Side-chain mutations in a minibinder designed against a DUF4440 protein

The target is a DUF4440 domain-containing protein from Alphaproteobacteria.

Target sequence: MANDAHADPLHAALQRFAEAWARGDIEVLTELLSSTYTHNDATGAHLSRDGWLSYAAKRTGRRTQITFCDVEIRLFDDMAVVTGFNDISGGGILNAEDSRDLSIAFTQVWRRGNGRWLREAFQATPVQDLTYA

Starting minibinder sequence: QLRPRTRYSKDKIKAAVAKETGSDDIIDIVVYIFFFVKDDPDGNLVTATVTYETSKGLKTVTFIAPRDALAR

Folding the sequences together gives this model.
């Protein structure tokens, strides 16, 4: 029986991304992004692949705790939709000086090609108190 | 219907890591990723991959836990 571990390699890629982001490891982040990657951050900025990598490079030398929670992967052959929440300690995507709990709800699109998963798109929504009456 | 996100506790994550590894050498929780377990009908279990700092460097452990064992 063929070992179909599409979710397992994607789990590993997501972990590798989180660790690289927390450490500012630009080489690993670059390896995990599609050449056509687009990124909508929590402030509404729309970044190209190189634009996002430039932002990430400006954070080199920082240690940021990254927590991905309630992550769900939905597989569609060689595409995946990944949803979840990201609590960022030590600064946000564009504002490293925010010390409050910055939380985002994310949707990511990943594409598998040539045996590896690459992130194709990222969309963030800042989390507000949704229990507001 | 809106569902509030789960707020997780570092203290509970440390305790879960200590139980899973049998070690009390846990200085800090650096990264964690909690994935919903596939085909869990209650949507309660996560696969937790946790990177933690020890006196000898960073270590990573993966285990399955109910979310409420890790949440505030």
């Amino acid at each position: 029986m063929a070992n179909d571990a599409h979710a397992d390699p994607l789990h590993a890629a997501l972990q590798r991304f989180a660790e690289a982001w927390a450490r500012g490891d630009i080489e690993v982040l670059t390896e995990l992004l599609s050449s056509t990657y687009t990124h909508n951050d929590a402030t509404g900025a729309h970044l190209s692949r190189d634009g996002w990598l430039s932002y990430a490079a400006k954070r080199t030398g920082r240690r940021t705790q990254i927590t991905f929670c309630d992550v769900e992967i939905r597989l569609f052959d060689d595409m995946a939709v990944v949803t979840g929440f990201n609590d960022i300690s030590g600064g946000g995507i564009l504002n490293a000086e925010d010390s409050r709990d910055l939380s985002i709800a994310f949707t990511q699109v990943w594409r598998r090609g040539n045996g590896r998963w690459l992130r194709e798109a990222f969309q963030a929504t800042p989390v507000q108190d949704l229990t507001y009456a | 219907q809106l569902r509030p996100r789960t707020r997780y506790s570092k203290d509970k994550i440390k305790a879960a890591v200590a139980k899973e590894t049998g070690s009390d050498d846990i200085i800090d929780i650096v990264v964690y990723i909690f994935f919903f377990v596939k085909d869990d009908p209650d949507g309660n279990l996560v696969t937790a991959t946790v990177t933690y700092e020890t006196s000898k460097g960073l270590k990573t452990v993966t285990f399955i836990a109910p979310r409420d064992a890790l949440a505030r």

Every structure and binding outcome described here is a computational prediction rather than a measurement.

1. The first candidate carries F34I and T49Q, and is far superior to the starting design by the score. In the binder's first strand, I34 keeps the backbone hydrogen bonds to target F68, D70 and V71 and adds packing against C69. In the second strand, T49 only rested against target Q15, whereas the longer Q49 also hydrogen-bonds to it and to the backbone of target H11. Either mutation may be responsible, and both enter the baseline.

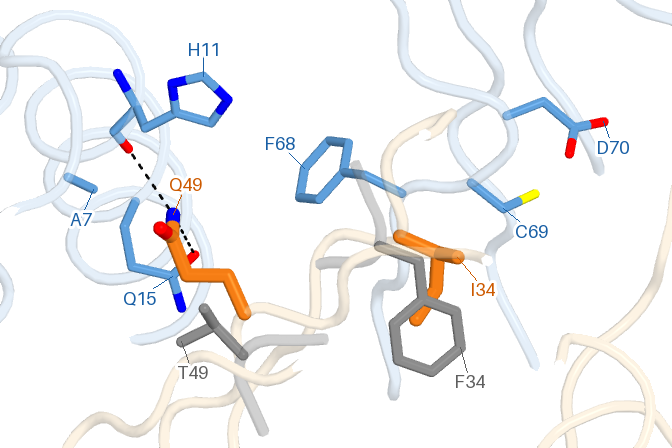
F34I and T49Q, with old side chains in gray, new ones in orange, and target residues including H11, Q15 and C69 in blue. Throughout, dashed lines are the polar contacts of just the one model drawn; only those that persist from model to model count as bonds in the text.

2. With V31F and F35D, predicted binding is sharply reduced. In the baseline, these first-strand residues cover largely nonpolar surface: V31 meets target A18, E19 and F68, and F35 meets target H11, L14, V71 and I73. The candidate cannot be placed reliably, so crowding at 31 and a buried charge at 35 are only plausible explanations.

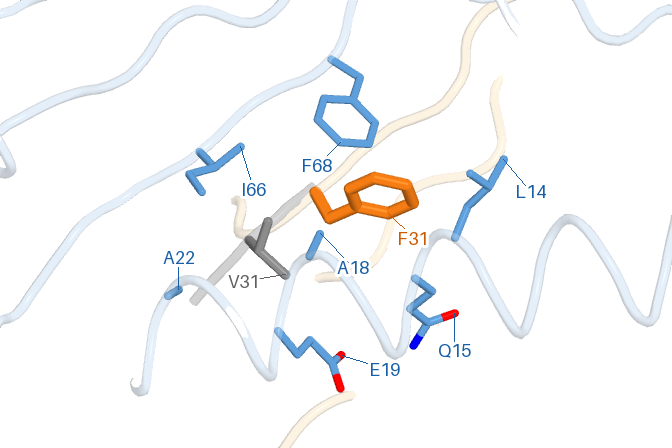
V31F beside target A18, E19 and F68.

3. The combination of P4V, I33L, I34A and Q49T is computed to be highly unfavorable, and the binder shifts on the target. First-strand I33 contacted target L14, Q15, A18, F68 and V71, of which leucine retains Q15 and F68. A34 loses target C69 and the backbone bond to D70, while T49 gives up the hydrogen bonds to target Q15. Loop position 4 makes no lasting contact either way, and the cost cannot be apportioned among the mutations.

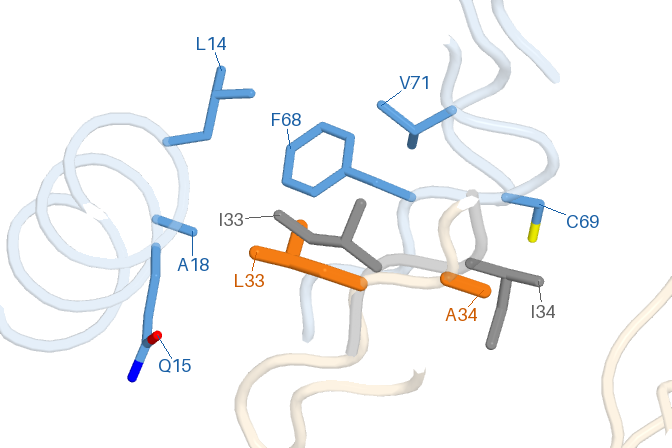
I33L and I34A near target L14, F68, C69 and V71.

4. A candidate with I33V and L58V is inferior by the score. The shorter V33 still reaches target F68 and V71, but no longer the helical residues L14, Q15 and A18. In the binder's third strand, V58 loses leucine's contact with target R23. Either loss of packing could explain the decline.

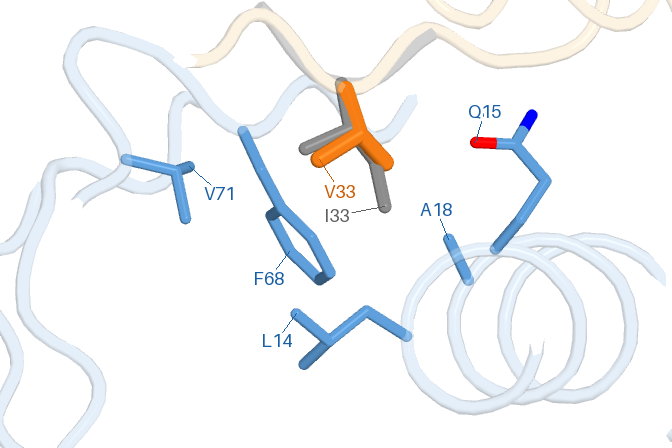
I33V with target L14, Q15, A18, F68 and V71.

5. Pairing L2M with I33E reduces predicted binding. Binder loop position 2 has no stable contact before or after, which points toward position 33. Glutamate there stays against target L14, A18 and F68 but loses Q15 and V71, and its carboxylate is probably costly to remove from water in such nonpolar surroundings.

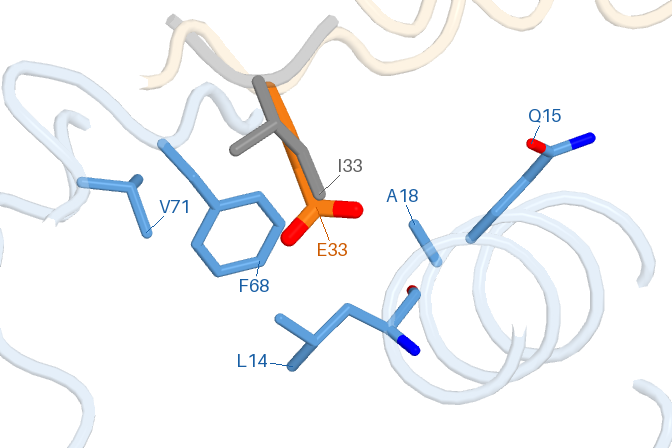
I33E amid target L14, Q15, A18, F68 and V71.

6. The loop mutations P4T and T6K are computed to be unfavorable. Binder T6 only grazed target C69 and D70, K6 finds no consistent partner, and position 4 remains unengaged. These small differences do not explain the result.

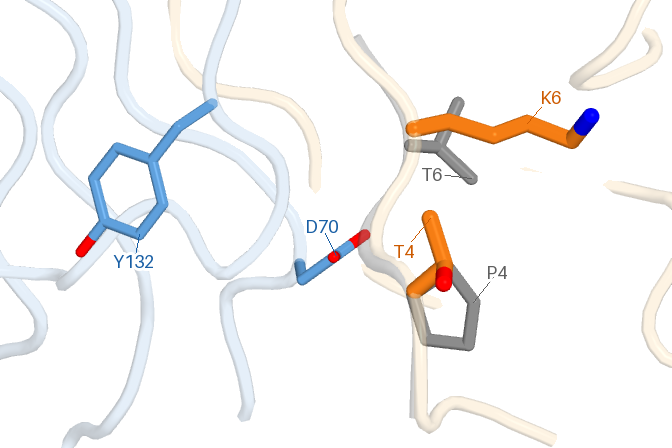
T6K and P4T with target D70 and Y132.

7. When L2V and Q49N are introduced, predicted binding is reduced. Binder V2 merely brushes target L130. N49 keeps a hydrogen bond to target Q15 but loses the packing against it and the bond to the H11 backbone. Asparagine offers glutamine's amide on a chain one methylene shorter, so reach appears to matter here.

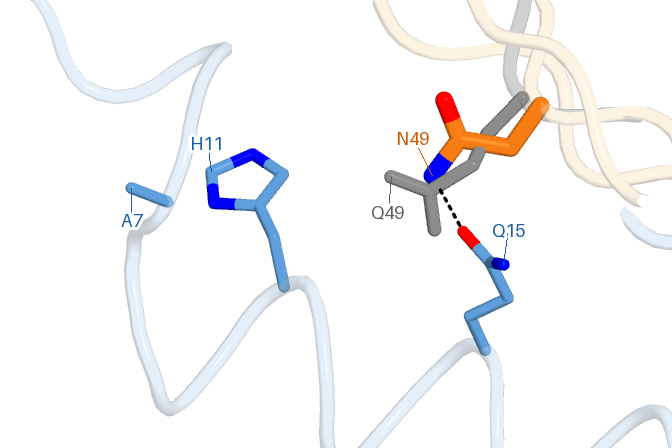
Q49N alongside target A7, H11 and Q15.

8. The candidate bearing Y32P and T54D is superior by the score. Like tyrosine, first-strand P32 lies against target T67 and forms a backbone hydrogen bond with F68, which proline can accept through its carbonyl. Second-strand position 54 stays out of contact. Elsewhere, the binder's V31 gains a backbone bond to target Q15 and Q49 settles against target H11, although I34 loses target C69. Proline may restrain the strand in a useful shape, but its effect is not isolated. Both mutations join the baseline.

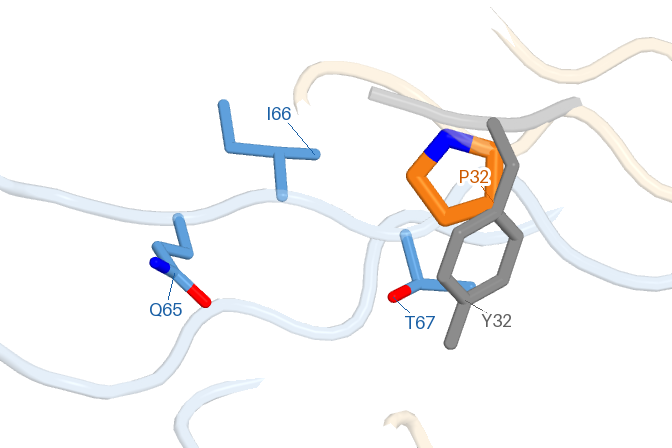
Y32P next to target Q65, I66 and T67.

9. With R5W and E53D, predicted binding is essentially unchanged. Binder loop residue R5 packed against target F85, formed a salt bridge with D87 and hydrogen-bonded to S103. Tryptophan instead packs against these residues and C69, while binder R7 takes up a bond to target S103. Position 53 has no regular contact. Added packing may offset the lost salt bridge, and the baseline is retained.

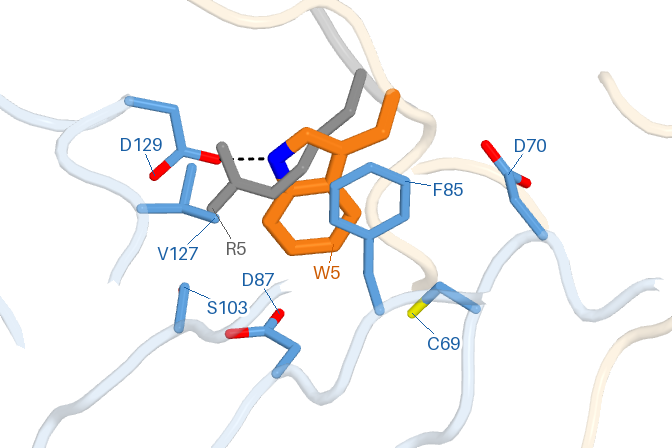
R5W among target C69, F85, D87 and S103.

10. Together, P32A, I33M, F36G and Q49I are computed to be strongly unfavorable. Binder A32 adds a backbone bond to target I66, but M33 loses target Q15 and V71. In the loop after the first strand, G36 gives up phenylalanine's packing against target D70 and E72 and the backbone bond to V71. Nonpolar I49 cannot reproduce glutamine's hydrogen bonds to the target helix. This candidate alone cannot show which loss matters most.

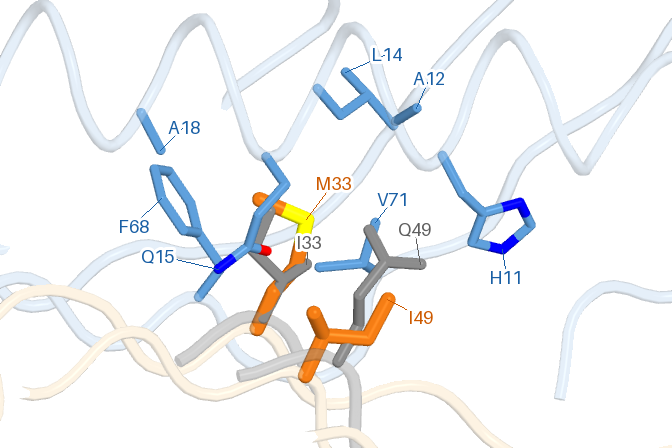
I33M and Q49I with target H11, L14, Q15, F68 and V71.

11. D28N and I34Y yield a candidate far inferior by the score, with no dependable bound arrangement. Binder D28 had no persistent contact in the baseline, whereas I34 paired through its backbone with target F68, D70 and V71. A bulky tyrosine might disturb that pairing, although the starting phenylalanine maintained it, so ring size is an incomplete explanation.

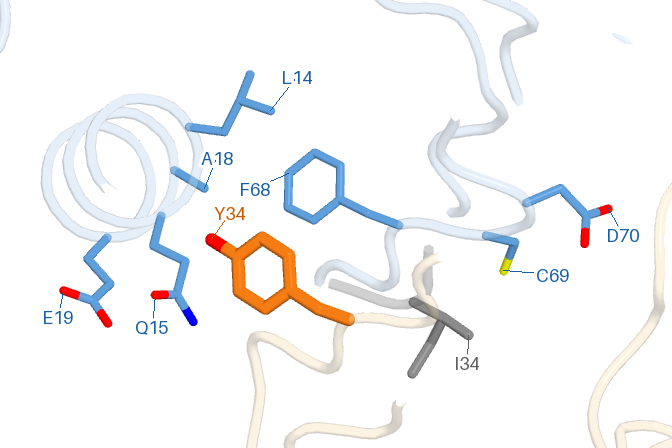
I34Y with target residues including F68, C69 and D70.

12. Truncation to alanine in I33A and L58A reduces predicted binding. Binder A33 touches only target F68, losing L14, Q15 and V71, and A58 no longer reaches target R23. As with valine at the same positions, small side chains seem to leave the interface underfilled, though the two sites again change together.

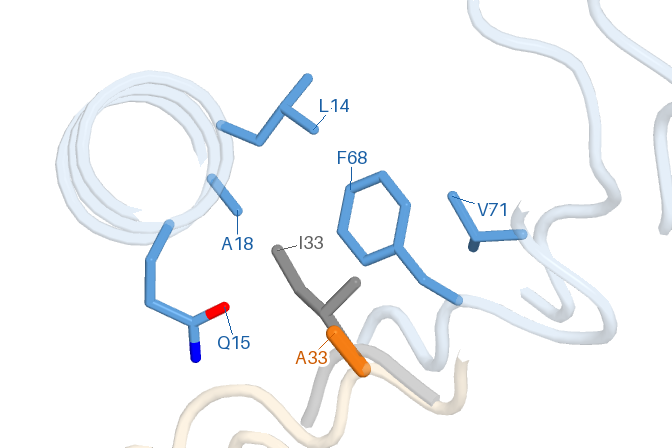
I33A with target L14, Q15, F68 and V71.

13. The mutations F35D and F36R are computed to be very unfavorable, and the binder's placement becomes uncertain. Charged groups replace the rings that covered target H11, L14, V71 and I73 from position 35, and target D70 and E72 from position 36. Candidate 2 shares F35D and behaves similarly, suggesting that aspartate is poorly suited to this largely hydrophobic patch.

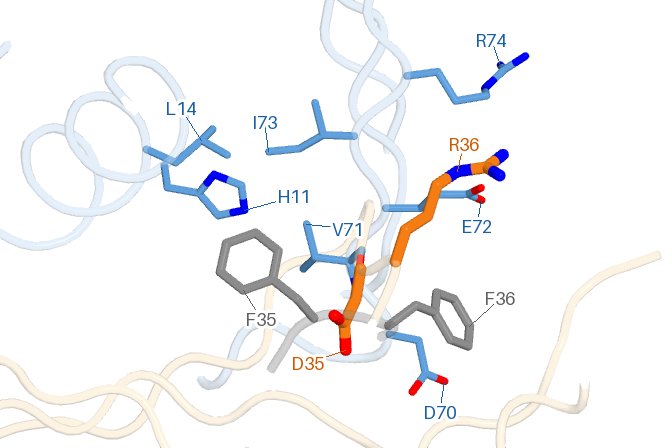
F35D and F36R, laid onto the earlier design's pose, with target H11, L14, D70, V71, E72 and I73.

14. With I26P, I33M, F36G and T60V, predicted binding is improved. Binder M33 contacts target L14, Q15 and F68 but not V71, and G36 again sheds phenylalanine's interactions. Third-strand V60 stays against target Q15 without threonine's hydrogen bond to E19, and loop position 26 remains unengaged. These contacts do not account for the gain, which might arise from altered loop conformations. Since I33M and F36G are tolerated here, P32A or Q49I is the likelier liability in candidate 10. All four mutations of the present candidate pass into the baseline.

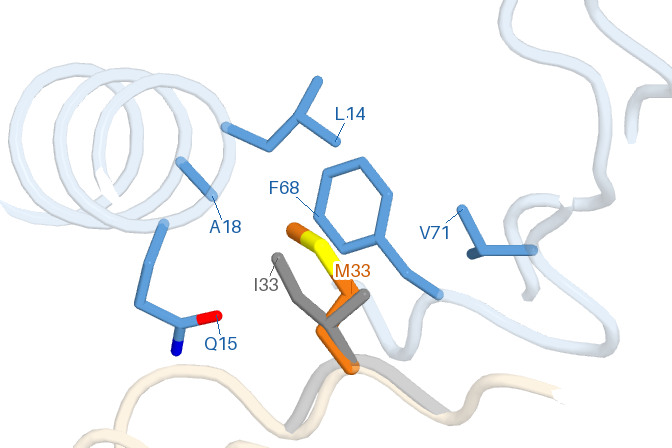
I33M beside target L14, Q15, F68 and V71.

15. Adding V31I and F35Y gives a candidate inferior by the score. Binder I31 keeps valine's contacts and also reaches target A22. Y35 retains target H11, V71 and I73 but loses L14. Its hydroxyl may fit the nonpolar patch poorly, although a cost from extra bulk at 31 cannot be excluded.

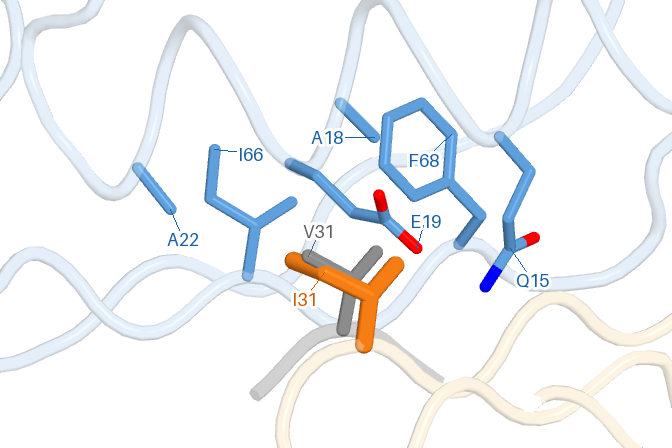
V31I near target Q15, A18, A22 and F68.

16. For M33E with T51I, predicted binding is greatly reduced. Binder E33 keeps only target F68, losing L14 and Q15. Second-strand I51 packs against target A18 and E19 but lacks the hydroxyl that bonded to Q15 and E19. Binder V31, F35 and Q49 also lose interactions. The likely problem is a charge introduced at a hydrophobic site while hydrogen bonding is removed from a polar one.

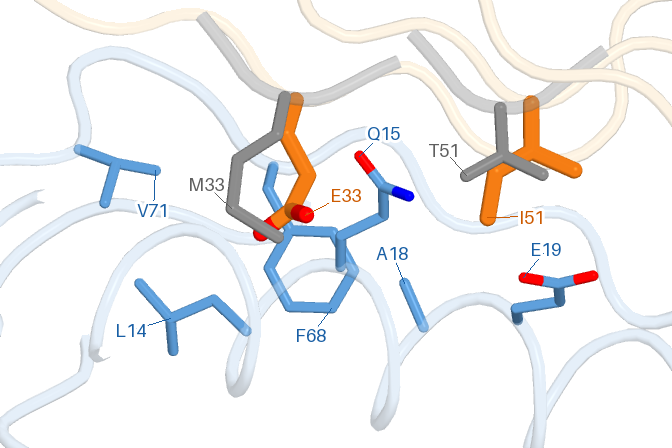
M33E and T51I with target L14, Q15, A18, E19 and F68.

17. P32N combined with V61H is computed to be markedly unfavorable. Binder N32 adds hydrogen bonds to target I66 and T67, and binder V30 also pairs with I66, while third-strand position 61 stays out of contact. However, V31 loses its bond to target Q15, and F35 loses target L14 and I73. Closer pairing at one end of the strand may come at the expense of packing at the other.

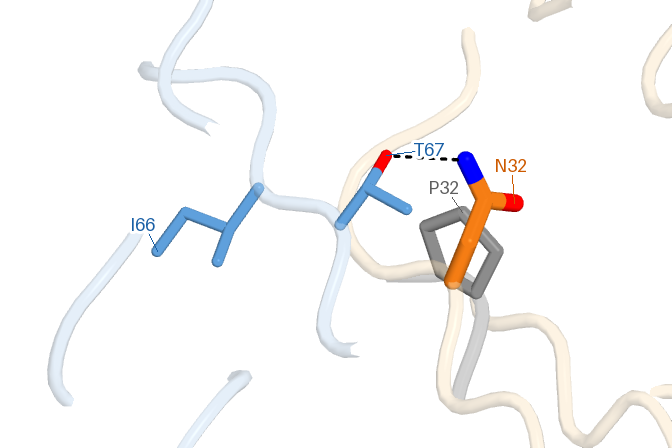
P32N beside target I66 and T67.

The best design overall is candidate 14, which is far superior to the start by the score and has a confidently predicted interface. It carries I26P, Y32P, I33M, F34I, F36G, T49Q, T54D and T60V.

Final sequence: QLRPRTRYSKDKIKAAVAKETGSDDPIDIVVPMIFGVKDDPDGNLVTAQVTYEDSKGLKVVTFIAPRDALAR

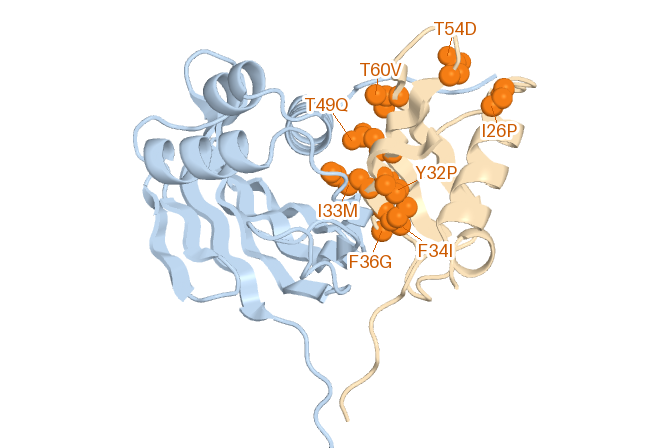
The final complex, with the target in pale blue, the binder in pale orange and side chains that differ from the start as orange spheres.

The predictions favor a binder whose first strand pairs with the backbone of target F68, D70 and V71 while presenting hydrophobic side chains to the neighboring surface. The preferred residues are valine at 31, proline at 32, isoleucine or methionine at 33 against target L14, Q15 and F68, isoleucine at 34, and phenylalanine at 35 against target H11, L14, V71 and I73. The polar groups of the target helix are best met by a long amide at binder 49, reaching H11 and Q15, and by threonine at binder 51, bonding to Q15 and E19. At the periphery, binder R5 and R7 form salt bridges with target D87, as does binder R67 with target D70, and binder L58 rests on target R23. Tryptophan at 5 and glycine at 36 appear tolerable.

The predictions disfavor candidates with acidic residues at binder 33 or 35, small side chains at 33 and 58, tyrosine at 34 or 35, extra bulk at 31, or diminished hydrogen bonding at 49 and 51. Added backbone pairing with target I66 does not compensate for losses along the helix. Because every candidate combines mutations, these preferences for individual positions remain inferences.